Student: The target is Immunity protein 35 from Thermomonosporaceae.

Its sequence is: MMRWADITGGAMGTQASTMQVELEERRARLLRLRYELRRLGLRVRVRKPRNGRWCLRIRHNGWSETVLCAGADGVYAYVTAHGRLLGTTAEPRYVAQLLLWMVERRRR

The starting minibinder is: MTLEEKAKAFLDEAEKNYPNADPNTLKKLREAEPLGMDEDEDDTSFVFEKKGIEIFAELDLKTKFFYVLYDPKR

The two are predicted to dock like this:
Amino acid sequence: MMRWADITGGAMGTQASTMQVELEERRARLLRLRYELRRLGLRVRVRKPRNGRWCLRIRHNGWSETVLCAGADGVYAYVTAHGRLLGTTAEPRYVAQLLLWMVERRRR
Amino acid sequence: MTLEEKAKAFLDEAEKNYPNADPNTLKKLREAEPLGMDEDEDDTSFVFEKKGIEIFAELDLKTKFFYVLYDPKR
């Protein structure tokens, strides 16, 4: 089990696994986006497939959207699974509103 | 309960039952403005604000793991 403290406390002075640090940084930013999406009333999960990357899945009225966190070294953005840029992870509230707008336009 | 009372309860829980919760981080969050929270059966999360910076924190209720994300606006 990987602890958040290892990423936060060790990231500035250690040579811990670069892949593992980036994995946890991306996870944290997806959890932040999940917070915003849940407050908008959306059903949201964050998970990591066995051979994949952390991803966020929105389910709304029979539609789903998959969001990834792309980037490295403290510079991250939210993108759709198809590669469409949604916005910077510094603006999770705005990205959540965009996602809400997108999934609502897709409802029947 | 007020949002301030909920924030205190959240941080008290982190301090008591989450071994990886850094005391200096908790002190900073107690001094920060609570902006909102979200509860689910498996986690509780809170957003705080201090000096224009939003700070996200989450308690994982199953693993007893405490998460913090500082999101600087630069």
């Amino acid at each position: 089990m990987m602890r958040w403290a290892d990423i936060t406390g060790g990231a500035m002075g250690t040579q811990a696994s670069t892949m593992q640090v980036e994995l946890e940084e991306r996870r944290a930013r997806l959890l932040r986006l999940r917070y915003e999406l849940r407050r908008l009333g959306l059903r949201v999960r964050v998970r990591k497939p066995r051979n994949g990357r952390w991803c966020l899945r929105i389910r709304h009225n029979g539609w789903s959207e998959t969001v990834l966190c792309a980037g490295a070294d403290g510079v991250y953005a939210y993108v759709t699974a198809h590669g469409r840029l949604l916005g910077t992870t510094a603006e999770p509230r705005y990205v959540a509103q965009l996602l809400l707008w997108m999934v609502e336009r897709r409802r029947r | 309960m007020t949002l301030e009372e909920k924030a205190k309860a959240f941080l008290d829980e982190a301090e008591k039952n989450y071994p990886n919760a850094d005391p200096n981080t908790l002190k900073k969050l107690r001094e920060a403005e609570p902006l909102g929270m979200d509860e689910d059966e498996d986690d509780t999360s809170f957003v705080f604000e201090k000096k224009g910076i939003e700070i996200f924190a989450e308690l994982d209720l199953k693993t007893k793991f405490f998460y913090v994300l500082y999101d600087p606006k630069r």

Tutor: All the structures and effects we discuss are computed predictions, not experimental measurements.

Student: With the starting binder as the template, what does the edit F56Y do?

Tutor: Predicted affinity is much lower. F56, on the binder's third strand, rests against the target's L31, R32 and Y35, while the mutant cannot be placed reliably. Tyrosine adds only a hydroxyl, so this spot may lack room or a partner for it.

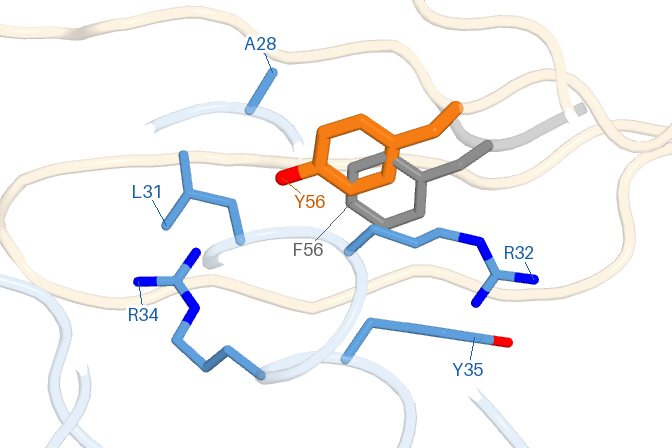
F56Y beside L31, R32 and Y35, with the old side chain gray, the new one orange and target residues blue. In every panel, a dashed line is a polar contact in that particular model; the text counts only contacts that most of the models share.

Student: What about E54P, on the same strand?

Tutor: It is predicted to be very harmful. The binder's E54 forms salt bridges with target R32 and R93, and no dependable complex emerges with proline. The edit removes the charge and may also distort the strand.

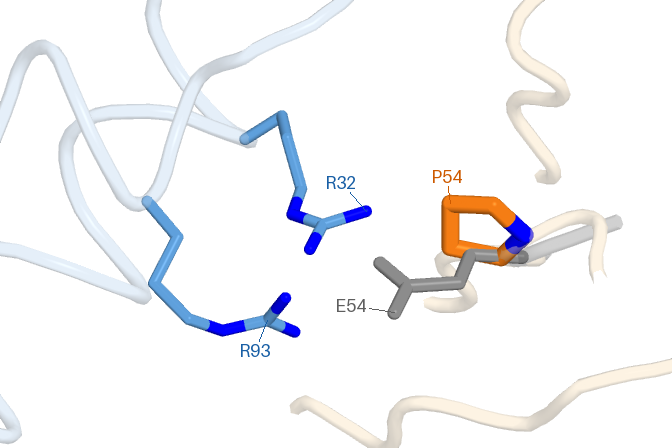
E54P laid onto the template's pose, with target R32 and R93.

Student: And D71E, on the fourth strand?

Tutor: Predicted affinity is higher, so this mutant becomes the template. Aspartate only grazes target T89, A90 and P92. In a shifted pose, glutamate forms a salt bridge with R29, hydrogen-bonds to T89 and packs against T89 and A90. Its extra carbon probably supplies the reach.

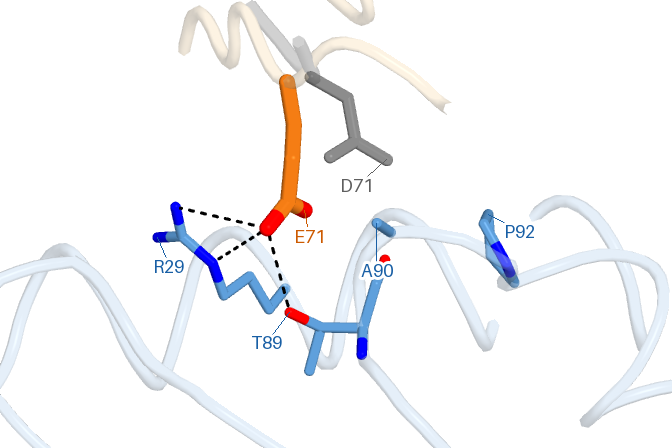
D71E with target R29, T89, A90 and P92.

Student: How does V47K fare?

Tutor: This edit is predicted to be strongly harmful. V47, on the binder's second strand, leans on target Y35, whereas the mutant has no convincing placement. A positive side chain plausibly suits neither that nonpolar contact nor the target's nearby arginines.

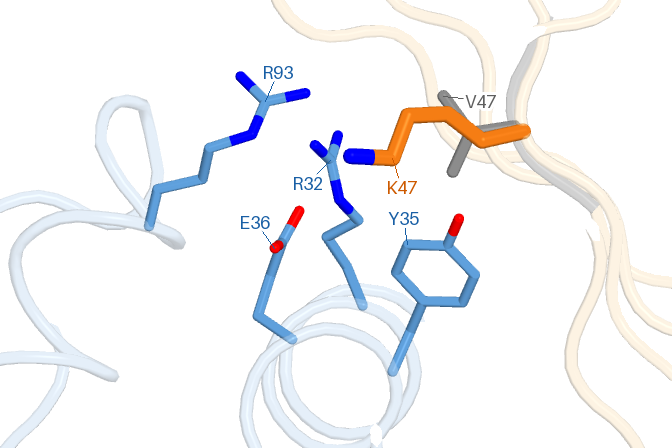
V47K laid onto the template's pose, with target R32, Y35, E36 and R93.

Student: What happens with E58K, on the third strand?

Tutor: Predicted affinity is far lower. The glutamate touches target L31 and pairs with R34; with lysine, the binding arrangement is uncertain. Reversing the charge likely turns attraction into repulsion.

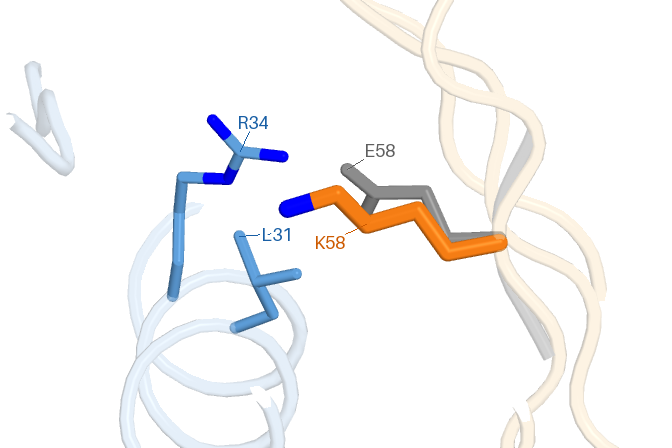
E58K laid onto the template's pose, with target L31 and R34.

Student: And E54R?

Tutor: That is predicted to be very harmful. Arginine cannot keep the salt bridges to target R32 and R93 and would be expected to repel them, though the mutant gives no trustworthy structure to inspect.

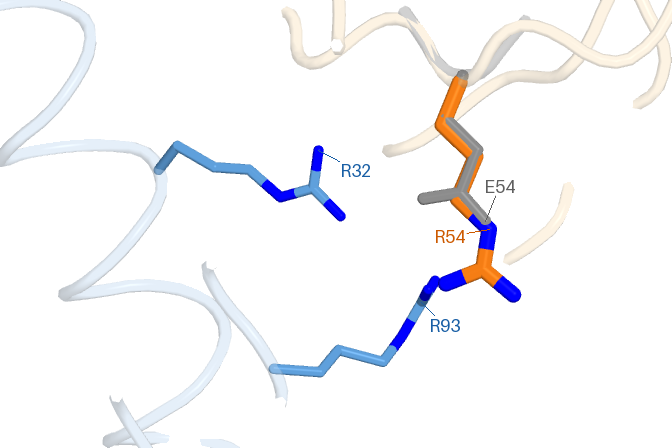
E54R laid onto the template's pose, with target R32 and R93.

Student: What does F56M do?

Tutor: It gives much lower predicted affinity, with no well-defined complex. Methionine is still hydrophobic, which suggests that the target's L31, R32 and Y35 favor the flat, rigid shape of phenylalanine.

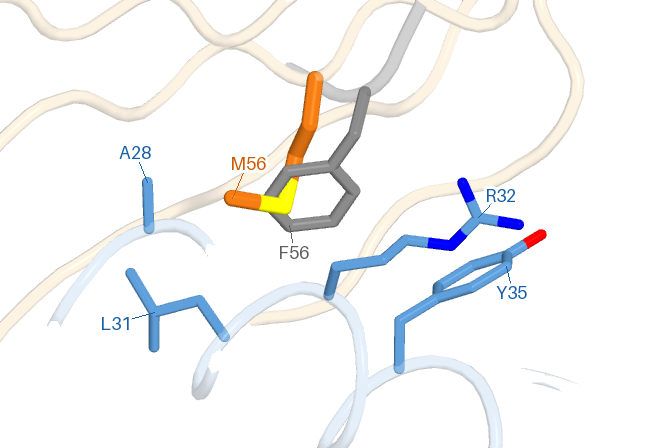
F56M with target A28, L31, R32 and Y35.

Student: How about E54N?

Tutor: Predicted affinity is far lower. Asparagine keeps no stable contact where glutamate pairs with target R32 and R93. The binder shifts, and its E71 leaves target R29 and T89 for R32. Polarity without negative charge seems insufficient here.

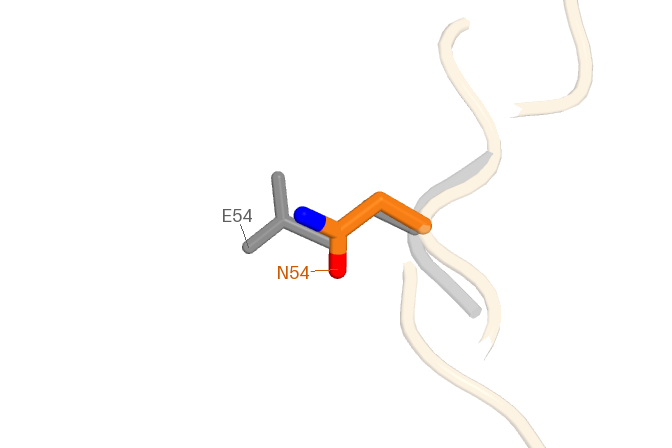
E54N, with the template laid onto the mutant's pose and no target residue near enough to draw.

Student: What comes of V47Y?

Tutor: The edit is predicted to be highly harmful. Valine fits against target Y35, but the tyrosine mutant cannot be docked with confidence. Together with V47K, this hints that the space suits a compact side chain.

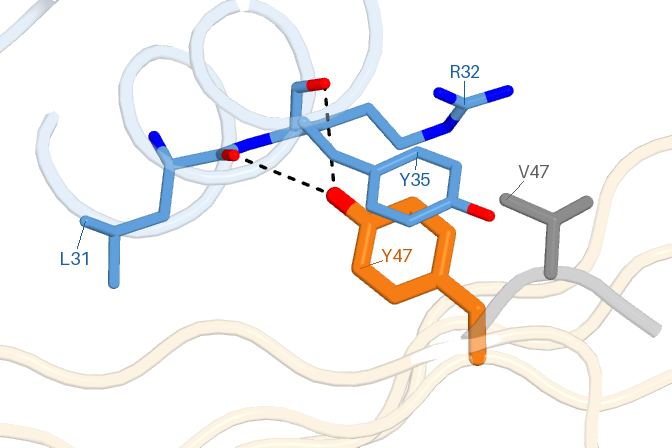
V47Y with target L31, R32 and Y35.

Student: And Y67T, on the fourth strand?

Tutor: It is predicted to be helpful and joins D71E in the template. Tyrosine hydrogen-bonds to target R27 and lies against R27 and L31; threonine sits on A28 instead. The binder repositions, and its D40, E58 and E71 gain salt bridges to target R34, R27 and R32 respectively, while some contacts with R38 and R39 disappear. The smaller side chain may let the sheet settle more favorably.

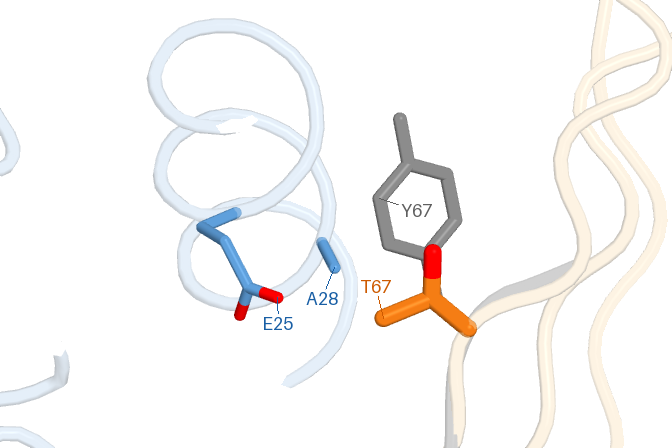
Y67T with target E25 and A28, the earlier template laid onto the mutant's pose.

Student: What is the effect of E54L?

Tutor: Predicted affinity is much lower, and no reliable pose remains. Leucine removes a negative charge near target E36, but also the pairing with R32 and R93. That attraction apparently outweighs any repulsion.

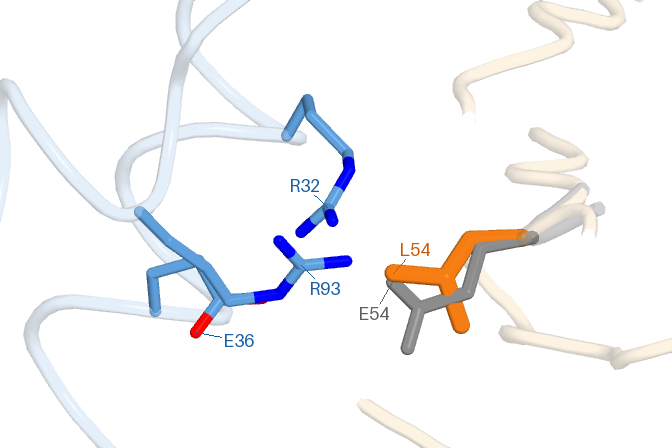
E54L laid onto the template's pose, with target R32, E36 and R93.

Student: What about G36W, on the first strand?

Tutor: It is predicted to be very harmful. Glycine just brushes target Y35, while tryptophan packs against Y35 and R39, and binder S45 gains a hydrogen bond to target R34. These added contacts do not explain the outcome.

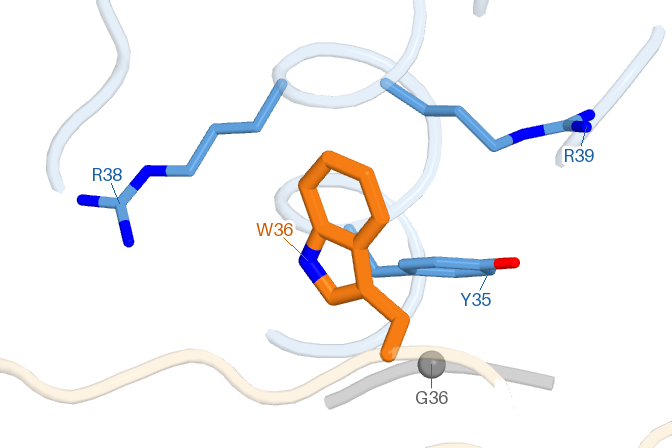
G36W with target Y35, R38 and R39.

Student: And D60A, on the third strand?

Tutor: This mutant has higher predicted affinity and becomes the template. Aspartate pairs with target R27 but also sits against the negative E24; alanine hardly reaches either. Binder E39 also gains a backbone hydrogen bond to target R38. Relieving the repulsion may be worth more than the lost salt bridge.

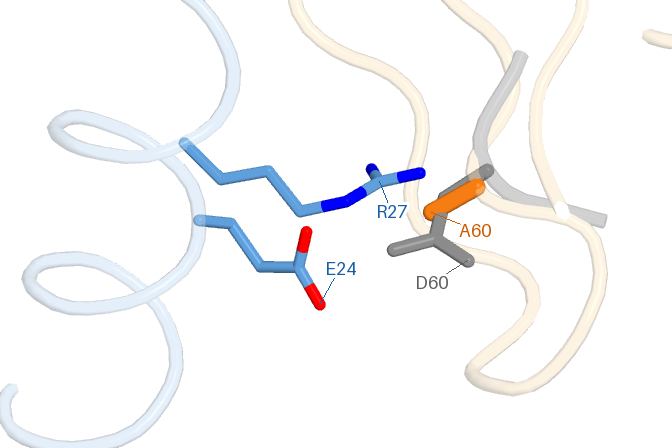
D60A with target E24 and R27.

Student: How does L69W, on the fourth strand, turn out?

Tutor: Predicted affinity is far lower. Leucine rests on target A28 and R29, and tryptophan reaches R32 too. The pose changes, adding contacts with target W4 but costing binder T63 its hydrogen bond to E24, T67 its packing against A28, and E71 its salt bridge to R32. The large ring probably pushes the binder out of position.

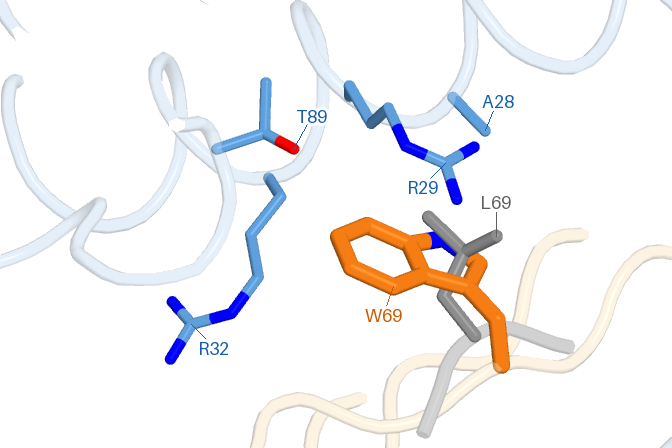
L69W with target A28, R29, R32 and T89, the template laid onto the mutant's pose.

Student: What does D43V do on the second strand?

Tutor: It is predicted to be strongly harmful. Valine keeps the contact with target L31 but loses the salt bridges to R27 and R34. Binder E39 and D40 also lose bonds to target R38, so this charge may help anchor its neighbors.

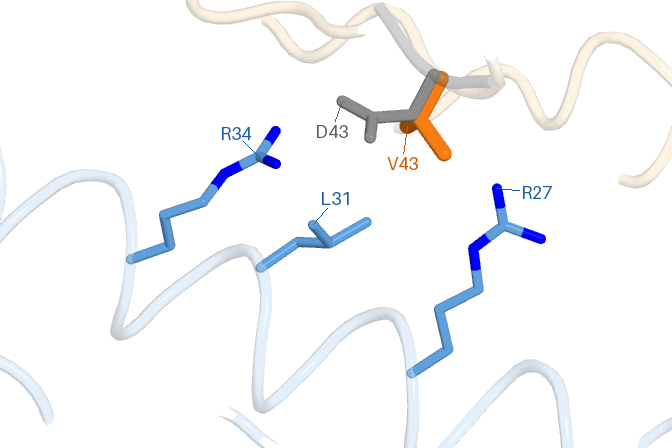
D43V with target R27, L31 and R34.

Student: And T67H?

Tutor: Predicted affinity is lower, so threonine stays. Histidine still touches target A28 and adds a hydrogen bond to E25, but binder T63 and F65 lose contacts with target E24. As with tyrosine, a ring here may hinder the surrounding fit.

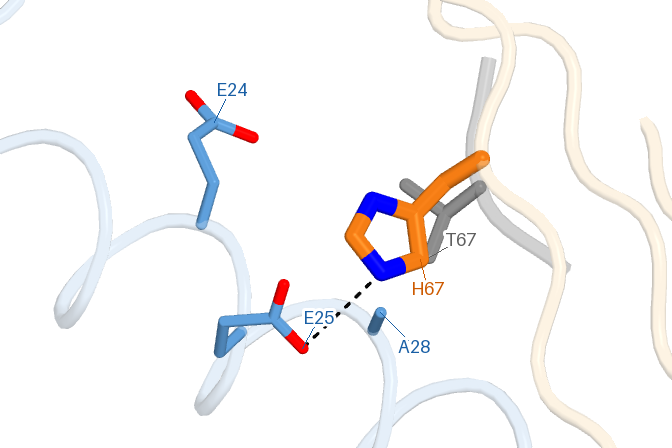
T67H with target E24, E25 and A28.

Student: What about D40T, on the first strand?

Tutor: This edit is predicted to be very harmful. Aspartate forms salt bridges with target R34, R38 and R45, whereas threonine only skims R34 and R38. Backbone hydrogen bonds from binder E39 and D42 vanish too. This arginine cluster appears to need a negative partner.

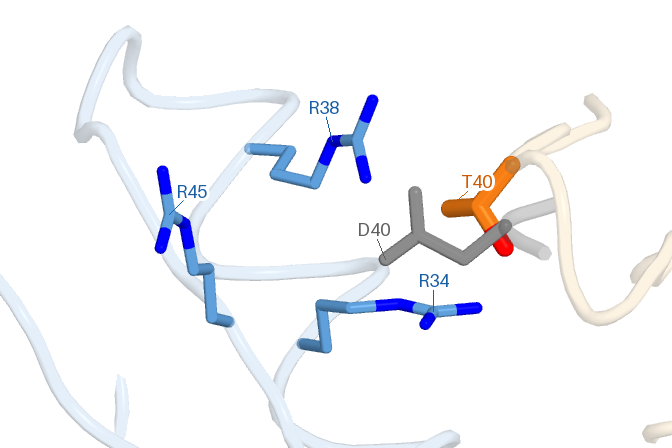
D40T with target R34, R38 and R45.

Student: How does E58V fare?

Tutor: Predicted affinity is higher, and the edit is kept. In the template, glutamate touches target L31 and pairs with R27, but lies near the negative E24. Valine packs against A28 and L31, and binder R74 gains a salt bridge to target E91, although D43 loses its own to R27. Unlike lysine, valine plausibly suits this nonpolar patch without bringing positive charge toward the arginines.

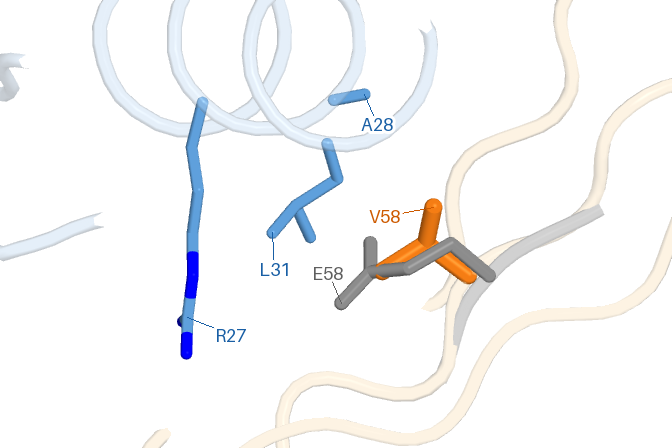
E58V with target R27, A28 and L31.

Student: Which design comes out best overall?

Tutor: The one carrying E58V, D60A, Y67T and D71E, whose predicted affinity is far higher than the starting binder's.

Its sequence is: MTLEEKAKAFLDEAEKNYPNADPNTLKKLREAEPLGMDEDEDDTSFVFEKKGIEIFAVLALKTKFFTVLYEPKR

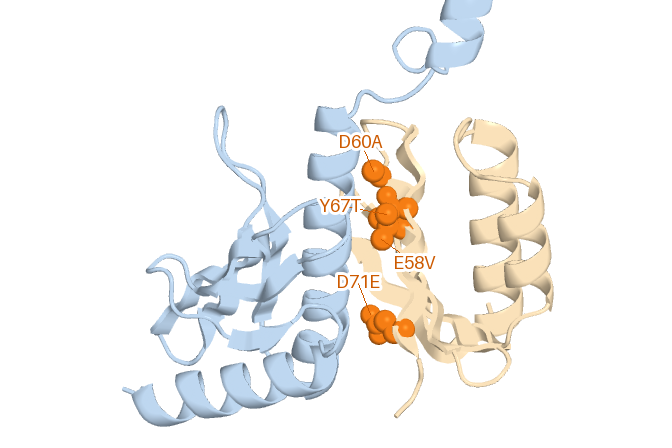
The whole final complex, target pale blue and binder pale orange, with side chains that differ from the start as orange spheres.

Student: So what does this target want from a binder?

Tutor: The predictions favor a sheet with a closely fitted, mostly nonpolar center against the target's helix. Binder F56 covers target L31 and R32, V47 meets Y35, and V58, T67 and L69 gather around A28. Phenylalanine is preferred at 56, leucine at 69 and compact side chains at 47, 58 and 67.

Around that center, they favor acidic binder residues facing target arginines: D40 with R34, R38 and R45, D43 with R34, E54 with R32 and R93, and E71 with R32. Near target E24, however, small neutral residues do better than acids at binder positions 58 and 60.

They argue against removing the charge at binder positions 40, 43 or 54, putting lysine at 47 or 58, and placing bulky rings at 36, 47, 67 or 69, even where a ring adds contacts of its own.